User: The target is a bacterial dinitrogenase iron-molybdenum cofactor biosynthesis domain-containing protein: MRKEKIAVPTNNPGGLAAERSDHFGHCDTYTVVDIVDGVIARTETANNNGHEEGGCLVPVRKLGELGVEAILVGGIGTRPLQGFAEQGIEVFFAPKALFPDAGSAVDGLLPSKFTVSV

The starting antibody Fv is: VH: QVQLVQSGGEVKKPGASVKVSCKASGYTFTSYFISWVRQAPGQGLEWMGWIYPYNGRTNYEQKFQGRVTMTTDTSTGTAYMELRSLTSDDTAVYYCARLYDWLPPVTEGDDNDVWGQGTTVTVSS VL: DIQLTQSPDSLAVSLGERATINCKSSQSLSPEDEINIHLAWYQQKPGQPPKLLIYWASMRASGVPDRFSGSGSGTDFTLTISSLQAEDVAVYYCQQLNDSPLTFGGGTKVDIK

The two are predicted to dock like this:
């Protein structure tokens, strides 16, 4: 049984239908998704208040405290990328142009978590 | 080796339709978006749309909306682009390409860029 | 829609000299200091499909010679060929993947002087 907890930065109100945030750390909310055996088992939201001051590492620590194992971003800078690595949080790139909502971004991740020959 | 092999060139009359195939091999077909791009003689590249084979989602450039249908057959690893109501302005080389900006979390060697060889569609009366 | 304007439309450069191609976006492609700027550069030789040279504005694609480099952020992007070779004669295109539609620039033809 494979289990993963994945965060997606989203605009209000959050959830799988929510539009992706333009920023990994200045988002309204994080949509937190539990994946079990390649299937979405649970979805929660965690408020971010969107614009807390404190630099790029505040969101990194917050997600670490939530037990998040991966984050799906459209873009990220070098420092927060390193910060996520230090917290053991994988960073996956899911461009907003290809994956406009949280559900579509999580769905894009699911094929890459399984090794399949062509 | 990763490759996209397209169907052969076609000559069509105005008002007809064309369906171009794009057979993928050497990679996990459902993991990558397929983009369709065309190029009229002596002109630049024009993005037409993409399809995500995993779930069939599409996105079309507005000028083609209503005339284009992009589909896939995941059992054969083949993408299709059908363009209807052809005019002479549709004379072009049509390319399929694996969209590079989406990178799977699993590292795969040289998987950034794959283009089909192109399919020439000529529309003449 | 995001429009990409390439300049110049064509240029001629002596072998071994630097060629510089610009791509200007009608909207910012990198609102912050991000590494994955959604801009690509392609090379196309006559009768061939395009070939990816640069992705994320500055990352060289696999198998692309070191003489090719990309730079820029925001709205202004540059493809540089540090020492032009005969095989670099081609048309070069930028493409943005920040917003749909995924538009291309108009192209820049590079020739040997």
């Amino acid at each position: 049984m494979r289990k993963e907890k994945i965060a997606v930065p989203t605009n209000n109100p959050g959830g799988l239908a929510a539009e992706r945030s333009d920023h990994f750390g200045h988002c309204d909310t994080y949509t937190v998704v539990d994946i079990v055996d390649g299937v979405i088992a649970r979805t929660e939201t965690a408020n971010n208040n969107g614009h807390e001051e404190g630099g790029c590492l505040v969101p990194v620590r917050k997600l670490g405290e939530l037990g998040v194992e991966a984050i799906l971003v459209g873009g990220i800078g070098t420092r927060p990328l390193q910060g996520f690595a230090e917290q053991g949080i994988e960073v996956f790139f899911a461009p907003k142009a290809l994956f406009p909502d949280a559900g579509s971004a999580v769905d894009g991740l699911l094929p890459s978590k399984f090794t399949v020959s062509v | 080796q990763v490759q996209l092999v397209q169907s052969g060139g076609e000559v069509k009359k105005p008002g007809a339709s064309v369906k171009v195939s794009c057979k993928a091999s050497g990679y996990t077909f459902t993991s990558y978006f397929i983009s369709w791009v065309r190029q009229a003689p002596g002109q630049g590249l024009e993005w037409m749309g993409w399809i995500y084979p995993y779930n069939g989602r599409t996105n079309y450039e507005q000028k083609f909306q209503g005339r284009v249908t992009m589909t896939t057959d995941t059992s054969t690893g083949t993408a299709y682009m059908e363009l209807r109501s052809l005019t002479s302005d549709d004379t072009a080389v049509y390319y399929c390409a694996r969209l590079y900006d989406w990178l799977p979390p699993v590292t795969e060697g040289d998987d950034n860029d794959v283009w089909g060889q192109g399919t020439t569609v000529t529309v003449s009366s | 829609d995001i429009q990409l304007t390439q300049s110049p439309d064509s240029l001629a450069v002596s072998l071994g000299e630097r060629a510089t191609i610009n791509c200007k976006s009608s909207q910012s492609l990198s609102p912050e200091d991000e590494i994955n700027i959604h801009l690509a550069w392609y090379q196309q030789k006559p009768g061939q499909p395009p070939k990816l040279l640069i992705y994320w504005a500055s990352m060289r694609a696999s198998g692309v010679p070191d003489r090719f480099s990309g730079s820029g952020s925001g709205t202004d992007f540059t493809l540089t060929i540090s020492s032009l070779q005969a095989e670099d004669v081609a048309v070069y295109y930028c493409q943005q993947l920040n917003d749909s539609p995924l538009t291309f620039g108009g192209g820049t033809k590079v020739d040997i002087k």

Where do they meet?

Advisor: Every structure and outcome here is computed, not measured. The heavy chain (H:) covers a hydrophobic patch around target L98 and F99, while the light chain (L:) meets F93 and the G74–I76 backbone. Target residues carry no prefix, and numbering is sequential along each chain.

User: What does H:Y54W + L:N98F do? H:Y54 rests on P111, and L:N98 grazes A97.

Advisor: Predicted affinity increases, making this the current lead. H:W54 keeps P111 and hydrogen-bonds to D107's side chain and backbone, and H:N55 also bonds to D107. These bonds may explain the gain, though neither mutation is tested alone.

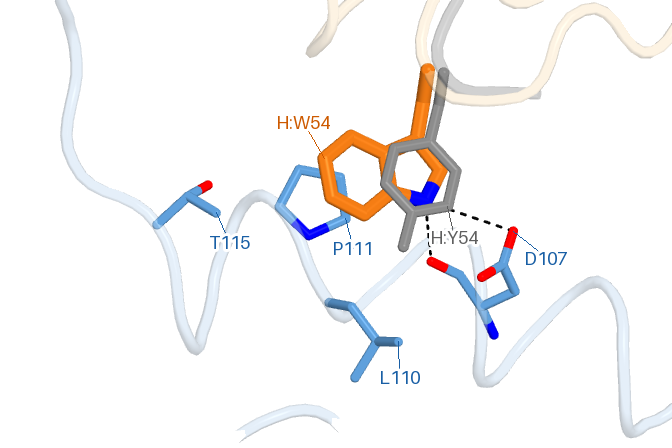
H:Y54W near D107 and P111, with the old side chain gray, the new orange and target residues blue. Each close-up shows one of several predicted models, with close polar atoms joined by dashes; the discussion ignores those that don't recur across predictions.

User: And H:V106D + L:I35L + L:L102P? L:I35 bonds to I76 backbone to backbone; H:V106 skims S112, and L:L102 skims A97.

Advisor: Computed binding goes down sharply. Both new light-chain residues add contacts, but H:F33 loses L98, H:Y52 loses F99 and H:W54 loses its bond to D107's backbone, which probably outweighs them.

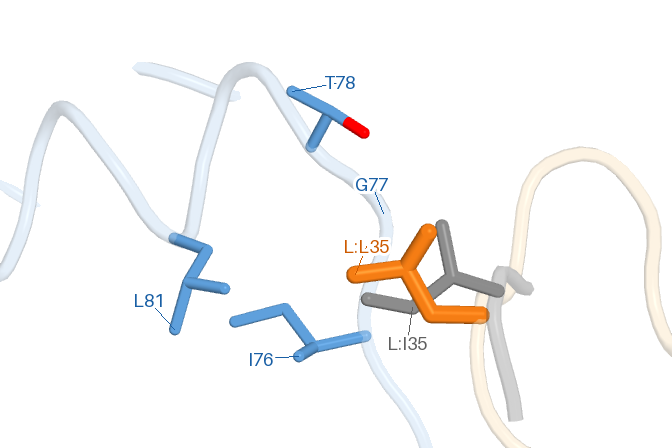
L:I35L beside I76, G77 and T78.

User: What about H:Y52D + L:M59I? H:Y52 lies against F99 and G108, bonding to the latter's backbone; L:M59 has no lasting contact.

Advisor: Predicted binding is weaker. H:D52 forms a salt bridge with K113, but that apparently cannot replace the ring's packing and two lost neighboring bonds to D107.

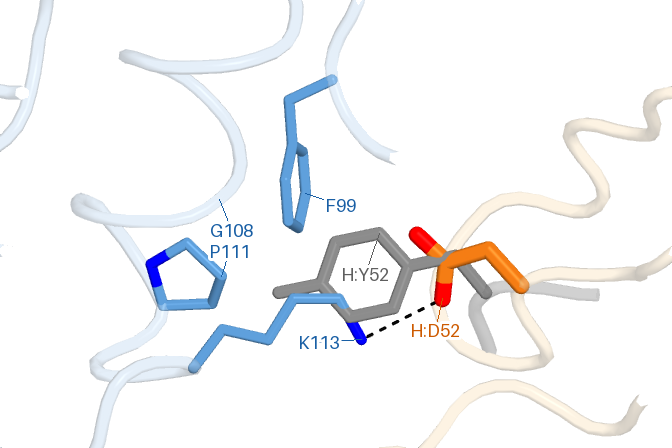
H:Y52D with F99, G108 and K113.

User: How does H:F33V + L:E32L fare? H:F33 covers L98 and F99, and L:E32 hydrogen-bonds to H23.

Advisor: It is predicted to bind much more weakly. No reliable arrangement of the complex emerges, so blaming the lost ring or polar group is conjecture.

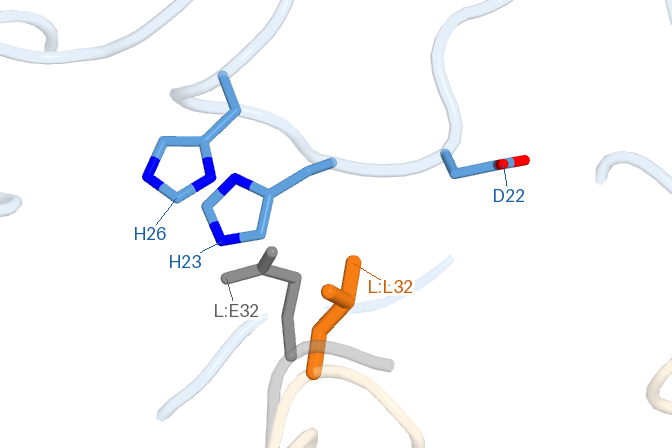
L:E32L with D22, H23 and H26.

User: And L:E32L + L:S100F, changing that H23 partner and a serine that brushes A97?

Advisor: Predicted affinity decreases greatly. L:L32 still touches H23 but cannot hydrogen-bond to it, and L:F100 only brushes A97. The missing bond is a plausible cause, though the phenylalanine may contribute.

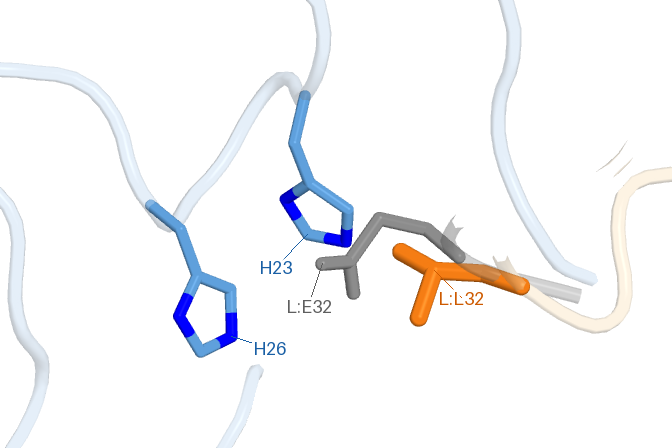
L:E32L beside H23 and H26.

User: What happens with H:W102R + H:V106I + L:N36Y? H:W102 contacts P95, L98, F99 and L109, H:V106 skims S112, and L:N36 bonds to the G74 and I76 backbones.

Advisor: Computed binding goes down. H:R102 makes only glancing contacts, and L:Y36 keeps F93 but neither bond. L:H38 also releases G74. Poorer packing and fewer backbone bonds could both matter.

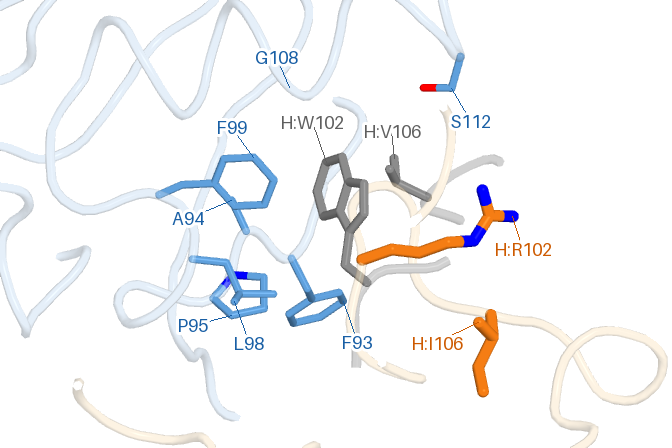
H:W102R + H:V106I near P95, L98, F99 and S112.

User: How about H:R57L + L:E32Y? H:R57 hydrogen-bonds to L98's backbone, and L:E32 to H23.

Advisor: The pair is predicted to be very harmful. The antibody's placement is too uncertain to read contacts, but removing two hydrogen-bonding anchors may be responsible.

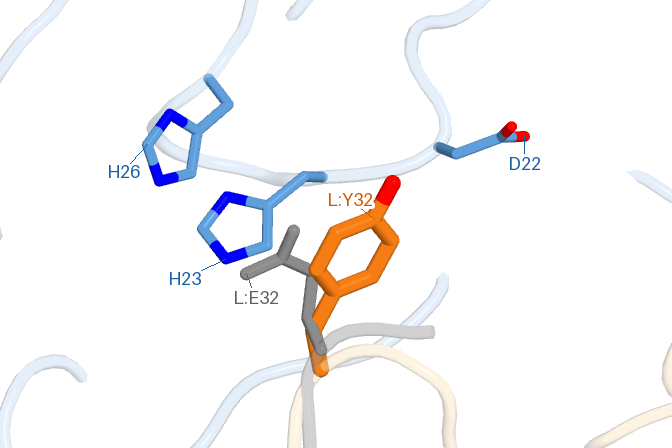
L:E32Y with D22, H23 and H26.

User: And H:D101R + H:W102D + L:E34D? H:D101 grazes P95, H:W102 sits on the L98 patch, and L:E34 lies along G75 and I76.

Advisor: Predicted binding is stronger, and this becomes the current lead. H:D102 forms a salt bridge with K113, although H:R101 brings a like charge nearby. L:D34 keeps the same partners. H:Y100 now covers F93, P95 and L98, so the loop may rearrange to compensate for the tryptophan.

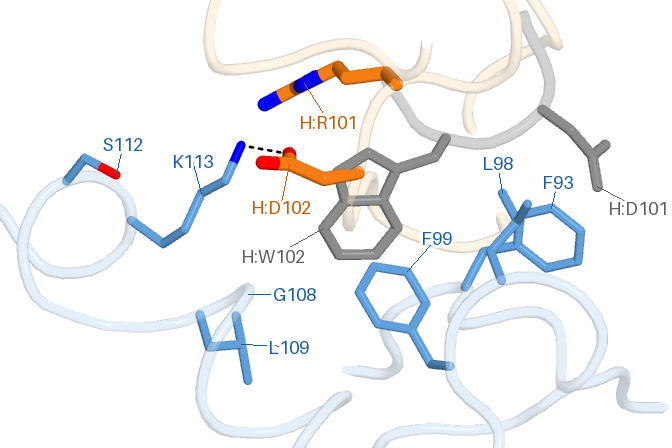
H:D101R + H:W102D near L98, F99 and K113.

User: What does H:D102K + H:V106I do? H:D102 pairs with K113, and H:V106 now nestles among I76, L81, V91, F92 and F93.

Advisor: Predicted affinity decreases. The salt bridge disappears, and H:I106 keeps a backbone bond to V91 but loses I76 and F92. Either charge reversal or extra bulk could be the cause.

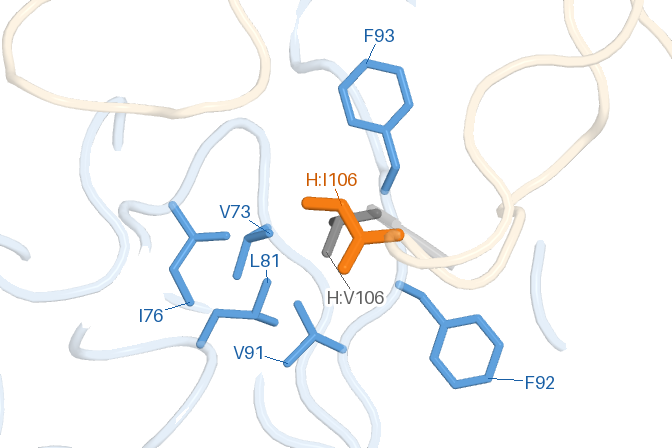
H:V106I among I76, L81, V91 and F93.

User: And H:D102K + L:H38Q? Besides the K113 partner, this replaces a histidine that bonds to G74's backbone and touches F93 and P95.

Advisor: Computed binding goes down steeply. H:K102 merely skims S112, and L:Q38 retains only F93. The larger drop than in the previous design suggests that the histidine's contacts matter.

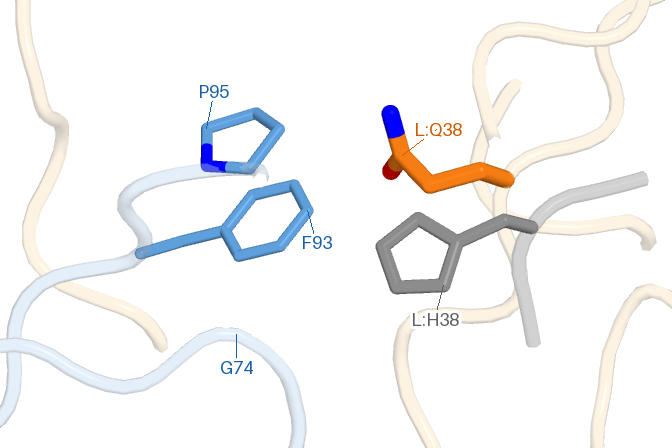
L:H38Q with G74, F93 and P95.

User: What about H:R57L + H:D102E, changing the partners of L98's backbone and K113?

Advisor: This design is predicted to bind far more weakly. H:L57 loses the backbone bond, while H:E102 lies on P95 and L98 instead of pairing with K113. Keeping the charge apparently does not preserve the geometry, though either mutation could drive the drop.

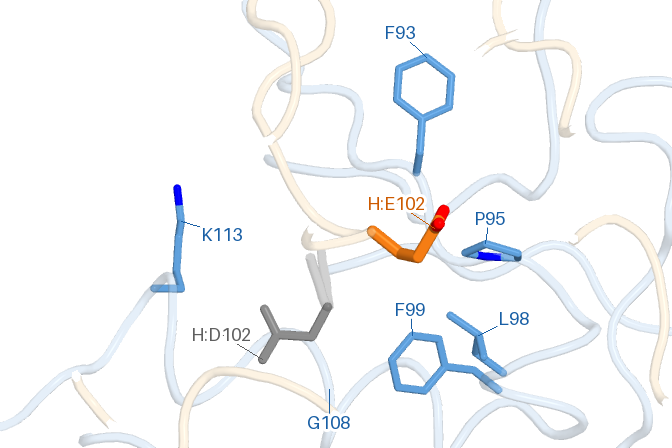
H:D102E near P95, L98 and K113.

User: How does H:L103V + L:F98M fare? H:L103 contacts A94, F99, G108 and L109; L:F98 brushes D22 and A97.

Advisor: Computed binding goes up, so this is now the current lead. H:V103 keeps those partners and adds F92, L:M98 grazes A97, and L:L97 gains P95 and L98. Better hydrophobic fit may be the reason. The K113 salt bridge vanishes, so it seems dispensable.

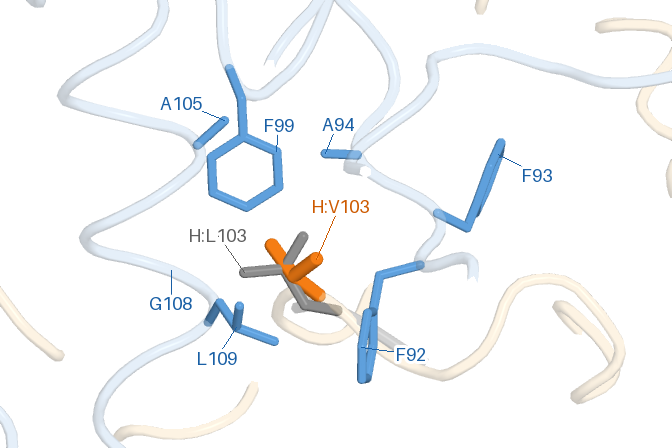
H:L103V among F92, A94, F99 and L109.

User: And H:D102S + H:V103T + L:D34R? H:D102 now makes only light contacts, H:V103 occupies that hydrophobic pocket, and L:D34 lies along G75 and I76.

Advisor: Predicted binding is much weaker. H:S102 and H:T103 bond to G108's backbone and L:R34 to D22's, while L:E32 loses a bond to H26. The contacts offer no clear explanation, though burying threonine's hydroxyl may be costly.

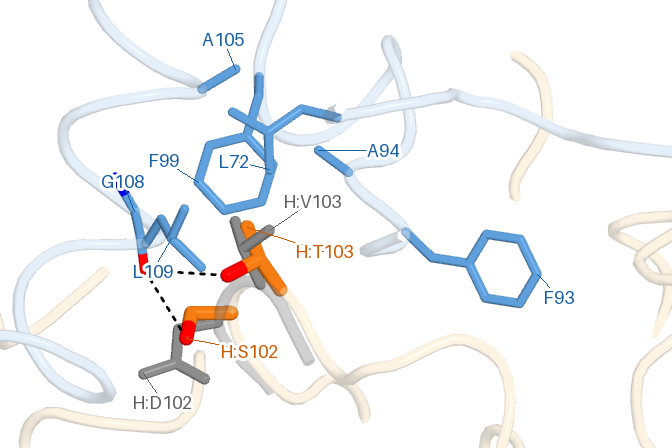
H:D102S + H:V103T near F99, G108 and L109.

User: What happens with H:Y100W + H:P105F? H:Y100 rests on L98, and H:P105 on F92.

Advisor: Predicted affinity decreases sharply. The antibody shifts, H:W100 has no stable contact, and H:F105 takes over F92, A94 and F99 from H:V103. The larger rings probably disrupt the loop's fit.

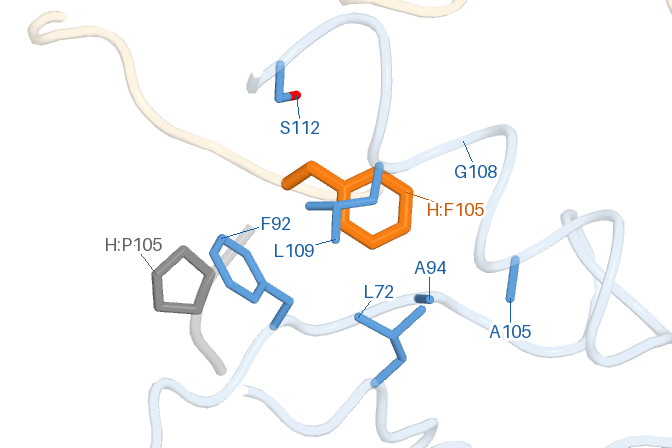
H:P105F near F92, A94 and L109, with the old binder overlaid on the new pose.

User: Which design is best overall?

Advisor: The current lead, H:Y54W + H:D101R + H:W102D + H:L103V + L:E34D + L:N98M, has a confidently modelled interface and is predicted to bind far more tightly than the start: VH: QVQLVQSGGEVKKPGASVKVSCKASGYTFTSYFISWVRQAPGQGLEWMGWIYPWNGRTNYEQKFQGRVTMTTDTSTGTAYMELRSLTSDDTAVYYCARLYRDVPPVTEGDDNDVWGQGTTVTVSS VL: DIQLTQSPDSLAVSLGERATINCKSSQSLSPEDDINIHLAWYQQKPGQPPKLLIYWASMRASGVPDRFSGSGSGTDFTLTISSLQAEDVAVYYCQQLMDSPLTFGGGTKVDIK

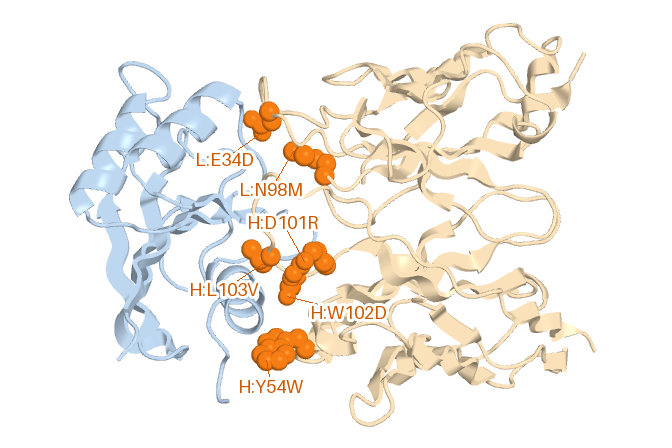
The final complex, with the target pale blue, the binder pale orange and mutated side chains as orange spheres.

User: What does this target want from a binder?

Advisor: The predictions favor compact hydrophobic side chains at H:103, against A94, F99 and L109, and at H:106, against I76, L81 and V91, with H:P105 between them. Aromatic H:F33, H:W50 and H:Y100 cover L98, and H:Y52 covers G108.

Around this core, they favor hydrogen bonds from H:W54 and H:N55 to D107, from L:E32 to H23 and H26, and from H:R57, L:N36 and L:H38 to the target backbone.

They disfavor removing those polar anchors, enlarging H:100 and H:105, placing polar side chains at H:103 or H:106, and positive charge at H:102. Because the mutations come in groups, each single-position preference remains an inference.